Reshaping a nanobody against a Toprim domain protein

A glutamate sits on a helix rich in arginine and lysine, with hydrophobic side chains just beyond it. This is our site on the target, a Toprim domain-containing protein from unclassified Theionarchaea, and our binder is a nanobody. Every structure and change in binding here is computed, not measured.

The target: MKENVLTLIESLKKEESAIILVEGQRDVVALRKLGINHDIKKISGKRVFDDLSFLKGKNVIILTDFDRNGRALFKRIRNELEVMGFSPNVYYWQQLKNATKGQIKGIEELSQFSE

The starting nanobody: DVQLVESGGGLVQAGGSLRLSCAASGFTFGDKSMYWGRQAPGKGREWVSGILPILAVNAYASSVKGRFTISRDNAKNTLYLQMNNLKPEDTALYYCVKLGDDKKDDDINGGQNLYWGQGTQVTVSS

Structure prediction before any mutation:
């Protein structure tokens, strides 16, 4: 588990033009602890986006929780973006979920692998 | 049953304005992703504008940004598209679109159902 997660995190660090969409601030903190320096935007809470122009030309990566609610949210965000002509990157959510084998509920818990 | 009924289309001169309406029923309206799409003669469907509650944004295709305004009235279960400064290239059948609920499968690559209305014709003369 740890080796596969860390391999995926190193691959994510190397993505060009990436922007990461997460549920909340604890997810941001966890990804920063893992050394992810890409732009990260929070989806939940009050309106934080004026439009979607900030996603134009970006590798848009969606990272929600891995449980049933997080999967539903992932699909809703992907579908909203796809109707608008974006092609969100589903690889990291799917691979991180698989590498953790359902033992980790979400992105905030990935910080346990930072050491 | 989901029902979407568009109205307000018509013939208008270039530079003119129209307001499209979409009467919605059969679902809880106010928290759903709603869109306007269009299809010009002999072309594929394209998106025009969306109200995206998860992303908390109203979004527009670049070809209509600044001229079109999407809105909704939750008390009337109605979606609107205000179209100003219309151009001949805006001529199309305009559709109200609702994003469906999640499908029952484990594959996140599976498609999402879309519910389309019958459309209302907008014709912009030069």
């Amino acid at each position: 588990m740890k080796e596969n997660v860390l391999t995926l995190i190193e691959s994510l660090k190397k993505e060009e033009s990436a922007i990461i969409l997460v549920e909340g601030q604890r997810d941001v903190v966890a990804l920063r602890k893992l050394g992810i320096n890409h732009d990260i935007k929070k989806i939940s809470g009050k309106r934080v986006f004026d439009d979607l122009s900030f996603l134009k030309g970006k590798n848009v990566i969606i990272l929600t929780d891995f449980d049933r609610n997080g999967r539903a949210l992932f699909k809703r965000i992907r579908n909203e973006l796809e109707v608008m002509g974006f092609s969100p990157n589903v690889y990291y959510w799917q691979q991180l979920k698989n590498a953790t084998k359902g033992q980790i509920k979400g992105i905030e818990e990935l910080s346990q692998f930072s050491e | 049953d989901v029902q979407l009924v568009e109205s307000g289309g018509g013939l208008v001169q270039a530079g003119g304005s129209l307001r499209l309406s979409c009467a919605a029923s059969g679902f809880t309206f106010g928290d759903k992703s709603m869109y306007w799409g269009r299809q010009a003669p002999g072309k594929g469907r394209e998106w025009v504008s969306g109200i995206l509650p998860i992303l908390a944004v109203n979004a527009y295709a670049s070809s209509v940004k600044g001229r079109f305004t999407i809105s909704r009235d939750n008390a009337k279960n109605t979606l609107y598209l205000q179209m100003n400064n219309l151009k001949p290239e805006d001529t199309a059948l305009y559709y109200c679109v609702k994003l469906g609920d999640d499908k029952k499968d484990d594959d996140i690559n599976g498609g999402q159902n879309l519910y389309w209305g019958q459309g209302t014709q907008v014709t912009v003369s030069s």

Numbering runs sequentially along each chain, not by an antibody scheme. Each candidate adds mutations to the template, the best nanobody so far, and only improvements carry forward.

The binder's Asp31 and Gly110 make backbone hydrogen bonds to target Arg76 and Arg78, respectively. Does D31N with G110I improve binding? No, predicted binding stays about the same. Both bonds disappear, suggesting that neither is essential.

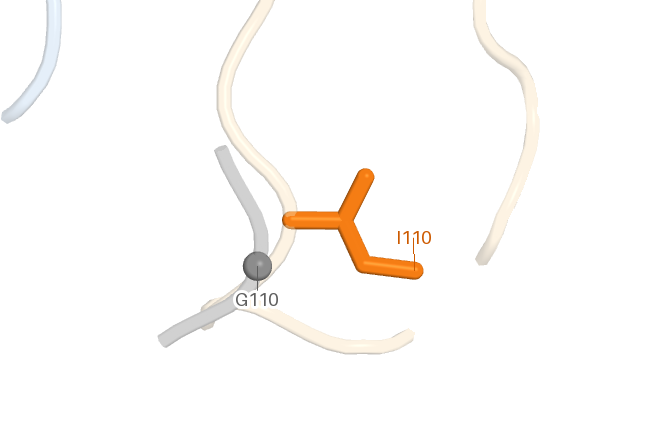
G110I, with no target residue near enough to draw; close-ups show old side chains gray, new ones orange and target residues blue. In every panel, a dashed line is a polar contact in that particular model; some don't hold up in repeat predictions, and the text doesn't count them.

Binder Lys32 grazes target Arg76, while binder Leu114 has no lasting contact. Is a candidate with K32H and L114M tighter or looser? Neither; computed affinity roughly matches the template's. Both new side chains remain peripheral, which probably explains it.

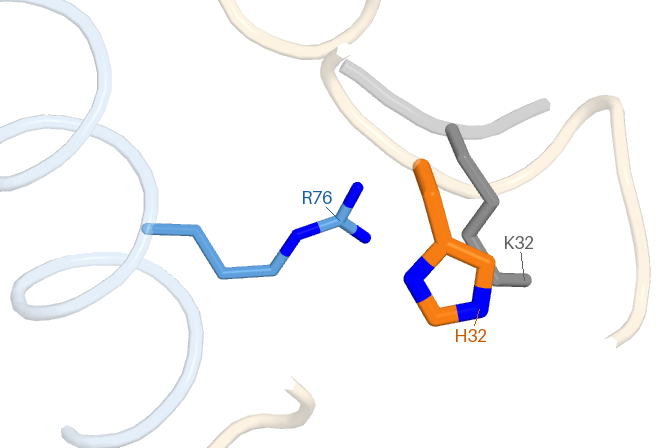
K32H beside target Arg76.

Binder Val57 rests on target Phe49, Asp51 and Leu52, and binder Ile108 on target Phe74, Trp93 and Gln94. Do V57I and I108L raise, lower or preserve binding? They are predicted to preserve it. Ile57 trades target Phe49 for Asp50, and Leu108 adds target Lys75. Similar hydrocarbons apparently do similar work.

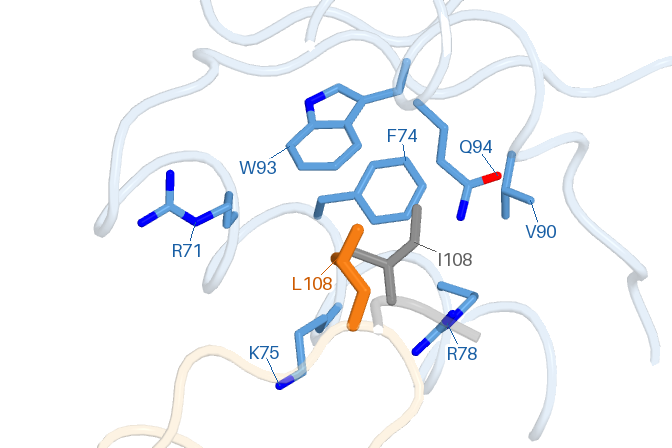
I108L among target Phe74, Lys75, Trp93 and Gln94.

Binder Leu55 touches target Leu81 and makes a backbone hydrogen bond to Glu80, our opening glutamate; binder Leu99 lies against target Asn79. Do L55I and L99T help? No, modelled binding worsens. Ile55 gains packing, including target Phe49, but Thr99 leaves Asn79. The shorter threonine may be responsible, though the pair cannot establish that.

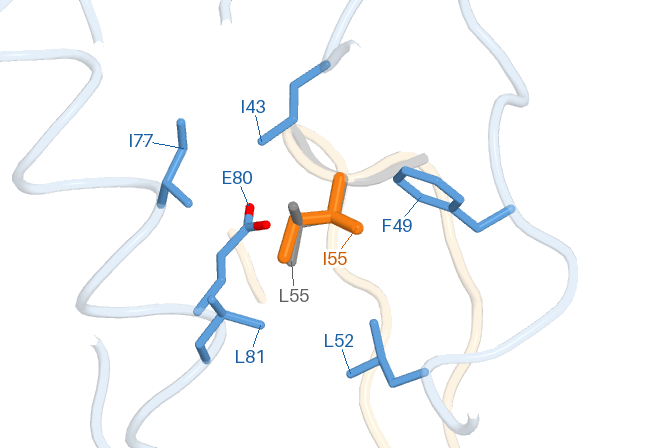
L55I near target Phe49, Glu80 and Leu81.

Binder Lys103 brushes target Lys75. Does reversing its charge with K103D give a tighter or looser binder? Neither, by prediction. Asp103 only skims target Arg68, forming no salt bridge.

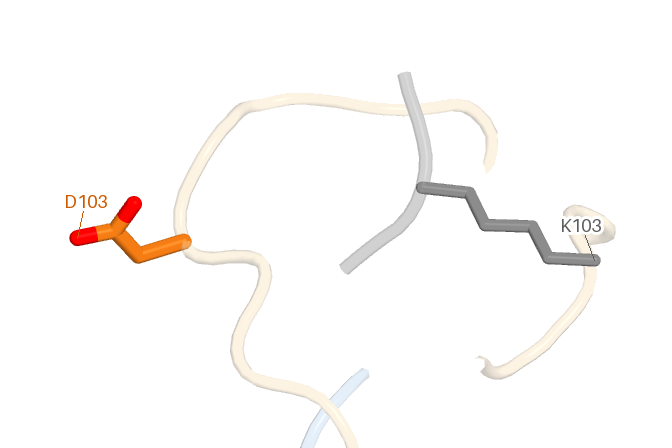
K103D, with the old binder laid onto the new pose and no target residue near enough to draw.

Return to binder Leu99, against target Asn79. Does L99K alone raise, lower or preserve binding? It lowers predicted binding. No reliable pose emerges, so we can only suspect that a charged side chain replaces leucine's packing poorly.

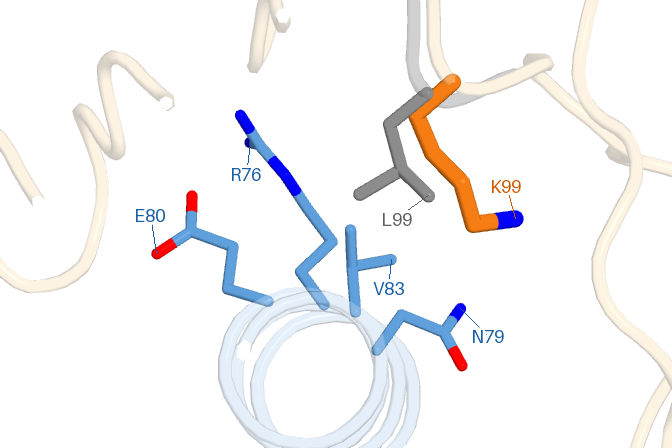
L99K with target Arg76, Asn79, Glu80 and Val83.

Binder Ala56 leans on target Arg47, and binder Asp106 on target Arg71. Do A56G and D106E improve binding? Yes, computed binding rises, and this becomes the template. Gly56 lightly borders the target loop from Lys46 to Phe49, and Glu106 just reaches Arg71. These faint contacts do not explain the gain.

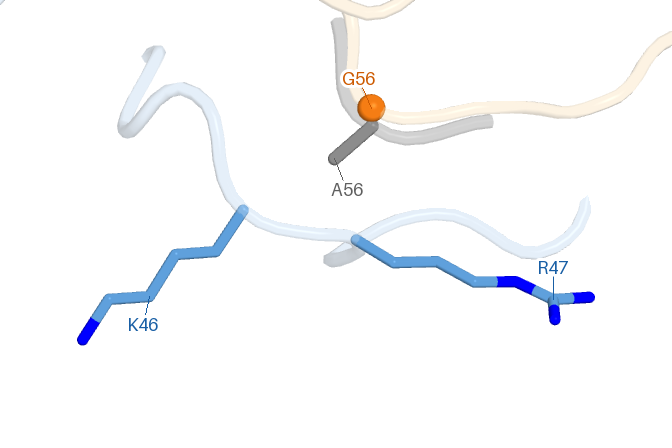
A56G beside target Lys46 and Arg47.

Binder Asp105 now forms a salt bridge with target Arg71. Is the D105S candidate tighter or looser? Looser, the prediction says. Ser105 hydrogen-bonds to target Arg71 and Lys75, but neutral bonds probably cannot replace a negative charge beside this positive patch.

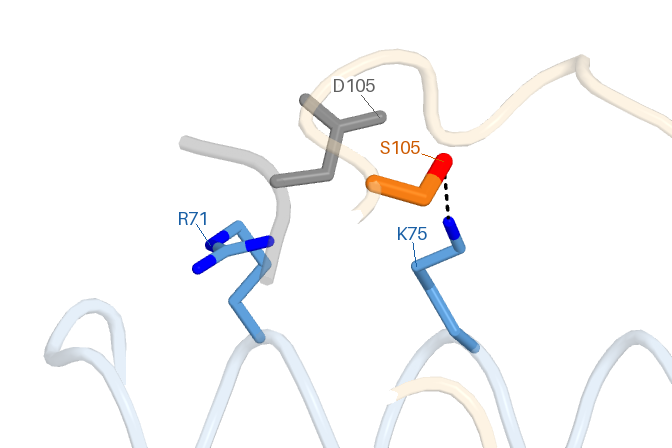
D105S with target Arg71 and Lys75.

Binder Gly56 skirts the target loop, and binder Asp101 grazes target Arg76. Do G56E and D101E raise, lower or preserve binding? They lower it in the model. Glu56 makes only faint loop contacts, Glu101 has no steady partner, and packing against target Glu80 and Val83 thins elsewhere. Perhaps the longer side chains shift the fit.

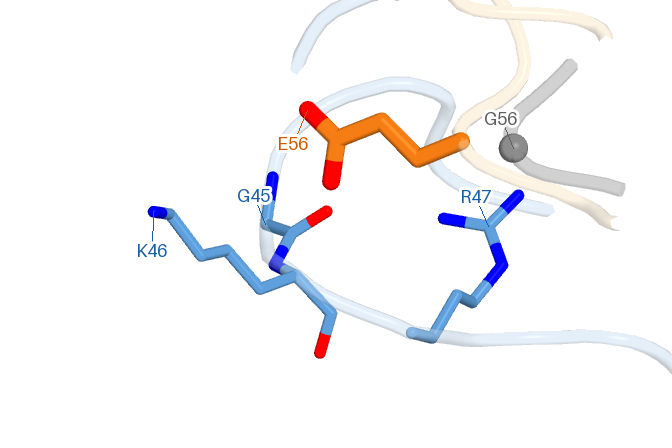
G56E near target Gly45, Lys46 and Arg47.

Binder Leu55 meets target Glu80 and Leu81, binder Asn58 brushes target Asp50, and binder Leu99 covers target Asn79 and Val83. Do L55D, N58D and L99F help? No, predicted binding is far worse, with no trustworthy pose. New acids near Glu80 and Asp50 may be repelled, and phenylalanine may crowd the helix, but we cannot separate these effects.

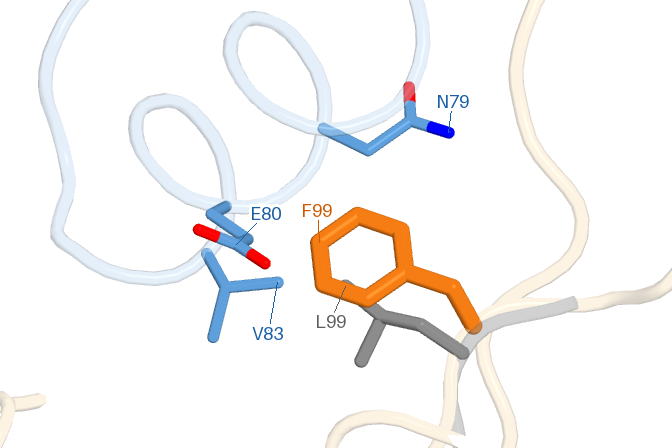
L99F with target Asn79, Glu80 and Val83.

Binder Asp101 still hardly reaches target Arg76. Does D101F make the complex tighter or looser? Looser, as computed. The ring gains no real packing, and binder Leu99 loses target Val83. Removing an acid near positive residues may also cost something.

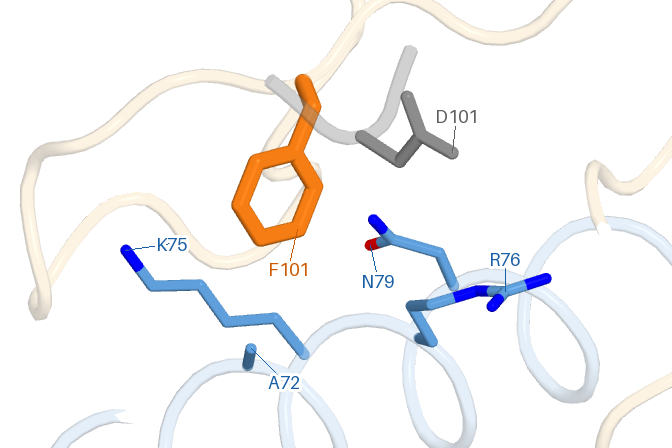
D101F near target Ala72, Lys75, Arg76 and Asn79.

Binder Asp31 has its backbone bond to target Arg76, while binder Pro53 lightly touches target Gly45, Arg76 and Glu80. Do D31Y and P53Q raise, lower or preserve binding? They preserve predicted binding. Tyr31 loses contact while Gln53 gains a backbone hydrogen bond to Glu80, possibly an even trade.

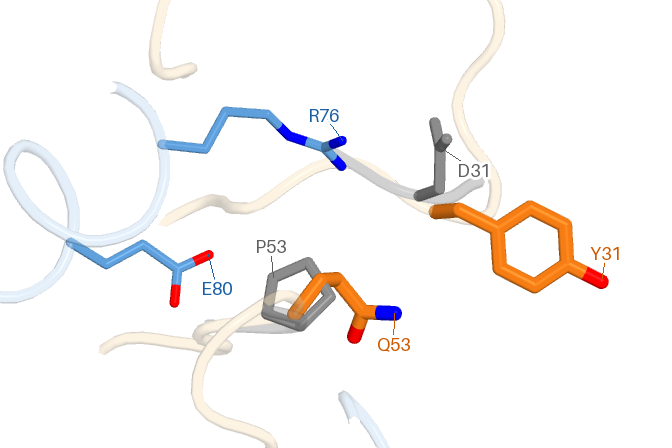
P53Q and D31Y with target Arg76 and Glu80.

Binder Ile54 sits against target Leu73, Arg76, Ile77 and Glu80; binder Lys103 and Lys104 have no steady partners. Do I54T, K103D and K104D improve binding? Yes, modelled binding goes up, and all three join the template. Thr54 adds a hydrogen bond to Glu80, Asp103 forms a salt bridge with target Lys75, and Asp104 pairs with target Arg68 and Arg71. Matching charges plausibly helps, although K103D alone changed little and no single mutation can take the credit.

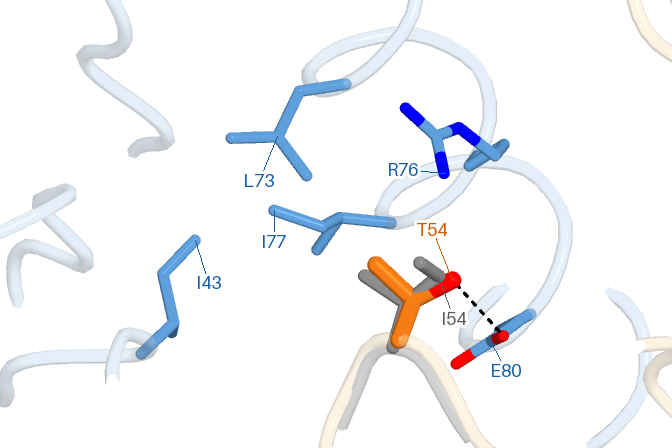
I54T among target Leu73, Arg76, Ile77 and Glu80.

Binder Pro53 now just grazes target Glu80. Is the P53V candidate tighter or looser? Tighter by prediction, so it becomes the template. Val53 makes a backbone hydrogen bond to Glu80, plausibly through the amide hydrogen that proline lacks. Glutamine made that bond too, without a net gain, so the side chain or accompanying mutations probably matter.

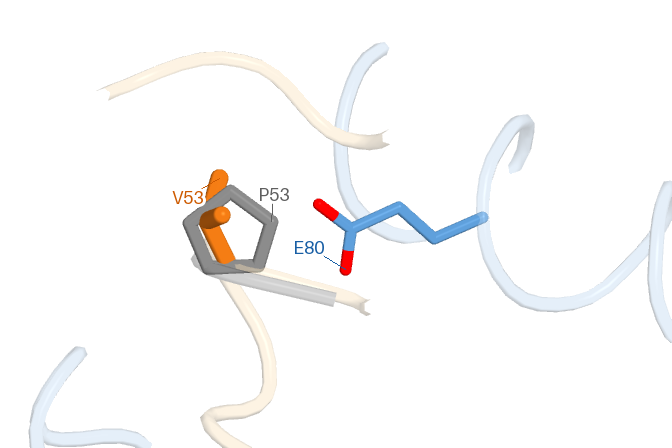
P53V beside target Glu80.

Binder Gly110 bonds through its backbone to target Arg78. Does G110A raise, lower or preserve binding? It preserves computed binding. Alanine keeps the bond, and its methyl group seems merely tolerated.

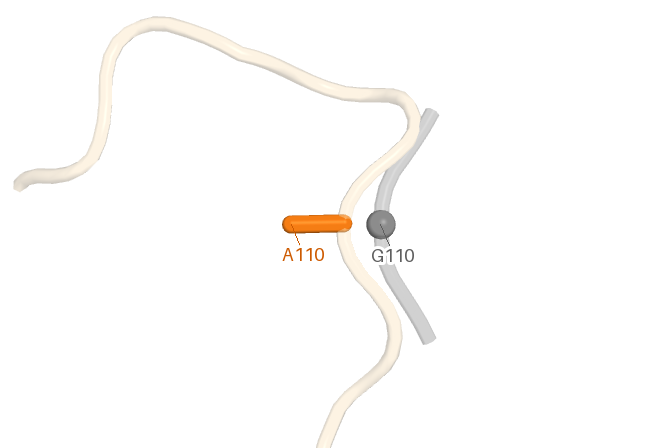
G110A, with no target residue near enough to draw.

Binder Ser33 hydrogen-bonds to target Glu80, and binder Ile108 nestles among target Arg71, Phe74, Lys75, Trp93 and Gln94. Do S33N and I108E help? No, binding is predicted to be far worse. Asn33 keeps the bond, while Glu108 gains a salt bridge to target Lys97 but packs less widely. A charge against aromatic rings is a likely cost, though asparagine may contribute.

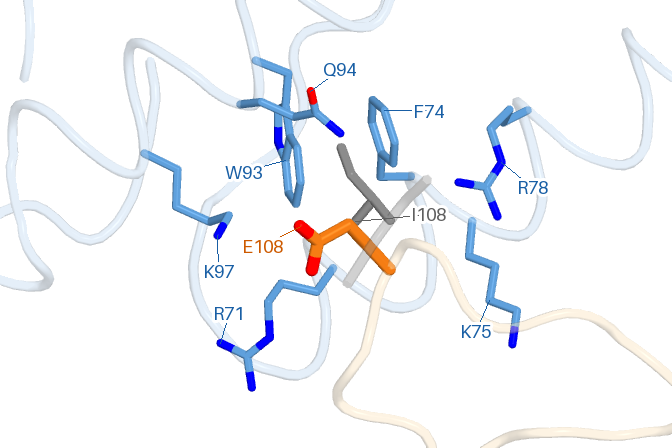
I108E near target Phe74, Trp93 and Lys97.

Stay with binder Ser33 and its bond to target Glu80. Is S33T tighter or looser? Tighter in the model, and we carry it forward. Thr33 keeps the bond and also presses against Glu80. Asparagine did both as well, so threonine's compact, branched shape may be what suits the position.

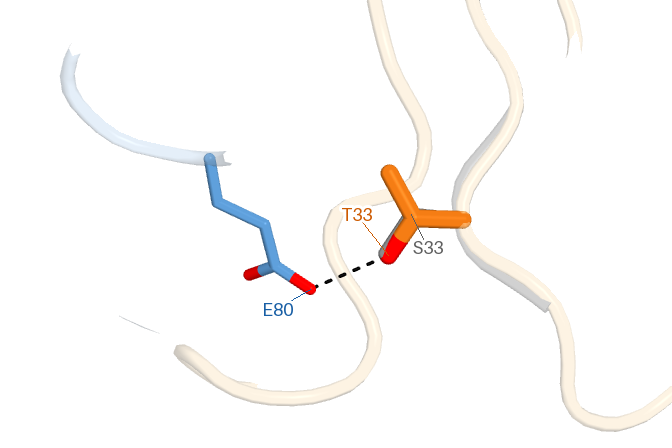
S33T beside target Glu80.

In this template, binder Val53 only brushes target Gly45 and Glu80, while binder Ile108 holds its aromatic patch and a backbone bond to target Arg78. Do V53S and I108F raise, lower or preserve binding? They lower expected binding. Ser53 makes a backbone bond to Glu80, but Phe108 loses the Arg78 bond and its contacts with target Arg71 and Gln94. The ring may be too bulky, though neither mutation is tested alone.

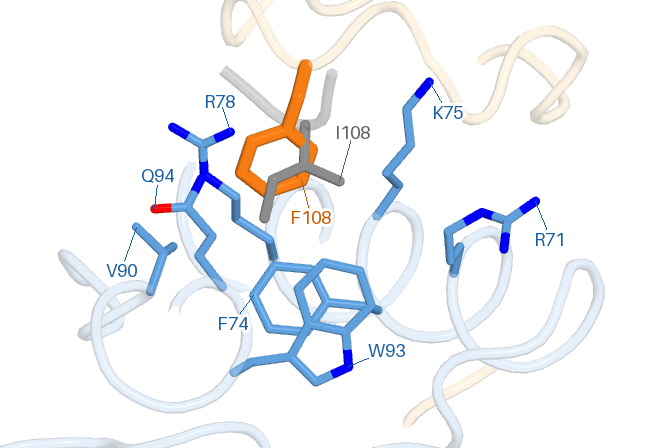
I108F among target Phe74, Arg78, Trp93 and Gln94.

The best design therefore carries S33T, P53V, I54T, A56G, K103D, K104D and D106E. It is predicted to bind far better than the start, with a confidently modelled interface.

Its sequence: DVQLVESGGGLVQAGGSLRLSCAASGFTFGDKTMYWGRQAPGKGREWVSGILVTLGVNAYASSVKGRFTISRDNAKNTLYLQMNNLKPEDTALYYCVKLGDDDDDEDINGGQNLYWGQGTQVTVSS

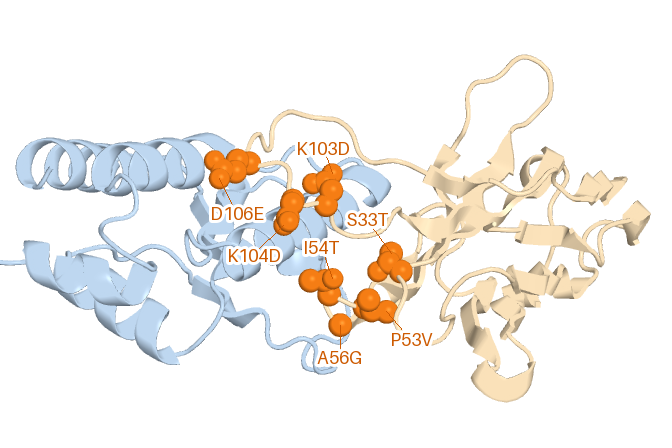
The final complex, target pale blue and binder pale orange, with side chains that differ from the start as orange spheres.

So what does this target want? Around its Glu80, the predictions favor small hydrogen-bonding side chains, the binder's Thr33 and Thr54, alongside Val53 and Leu55. They favor hydrophobic cover for the target's Asn79, Val83 and Met84, supplied by binder Tyr35, Trp47, Leu52 and Leu99, and isoleucine or leucine at binder position 108 against target Phe74 and Trp93. Facing the target's Arg68, Arg71, Lys75 and Arg76, they favor an acidic run at binder positions 102 to 106, in CDR3.

Acid does not suit every position, however. Candidates with charges at binder positions 55, 56, 99 or 108 fare worse in the predictions, as do those with phenylalanine at 99, 101 or 108, though several of these mutations appear only in combination. The predictions also favor leaving the binder's Asp105 charged.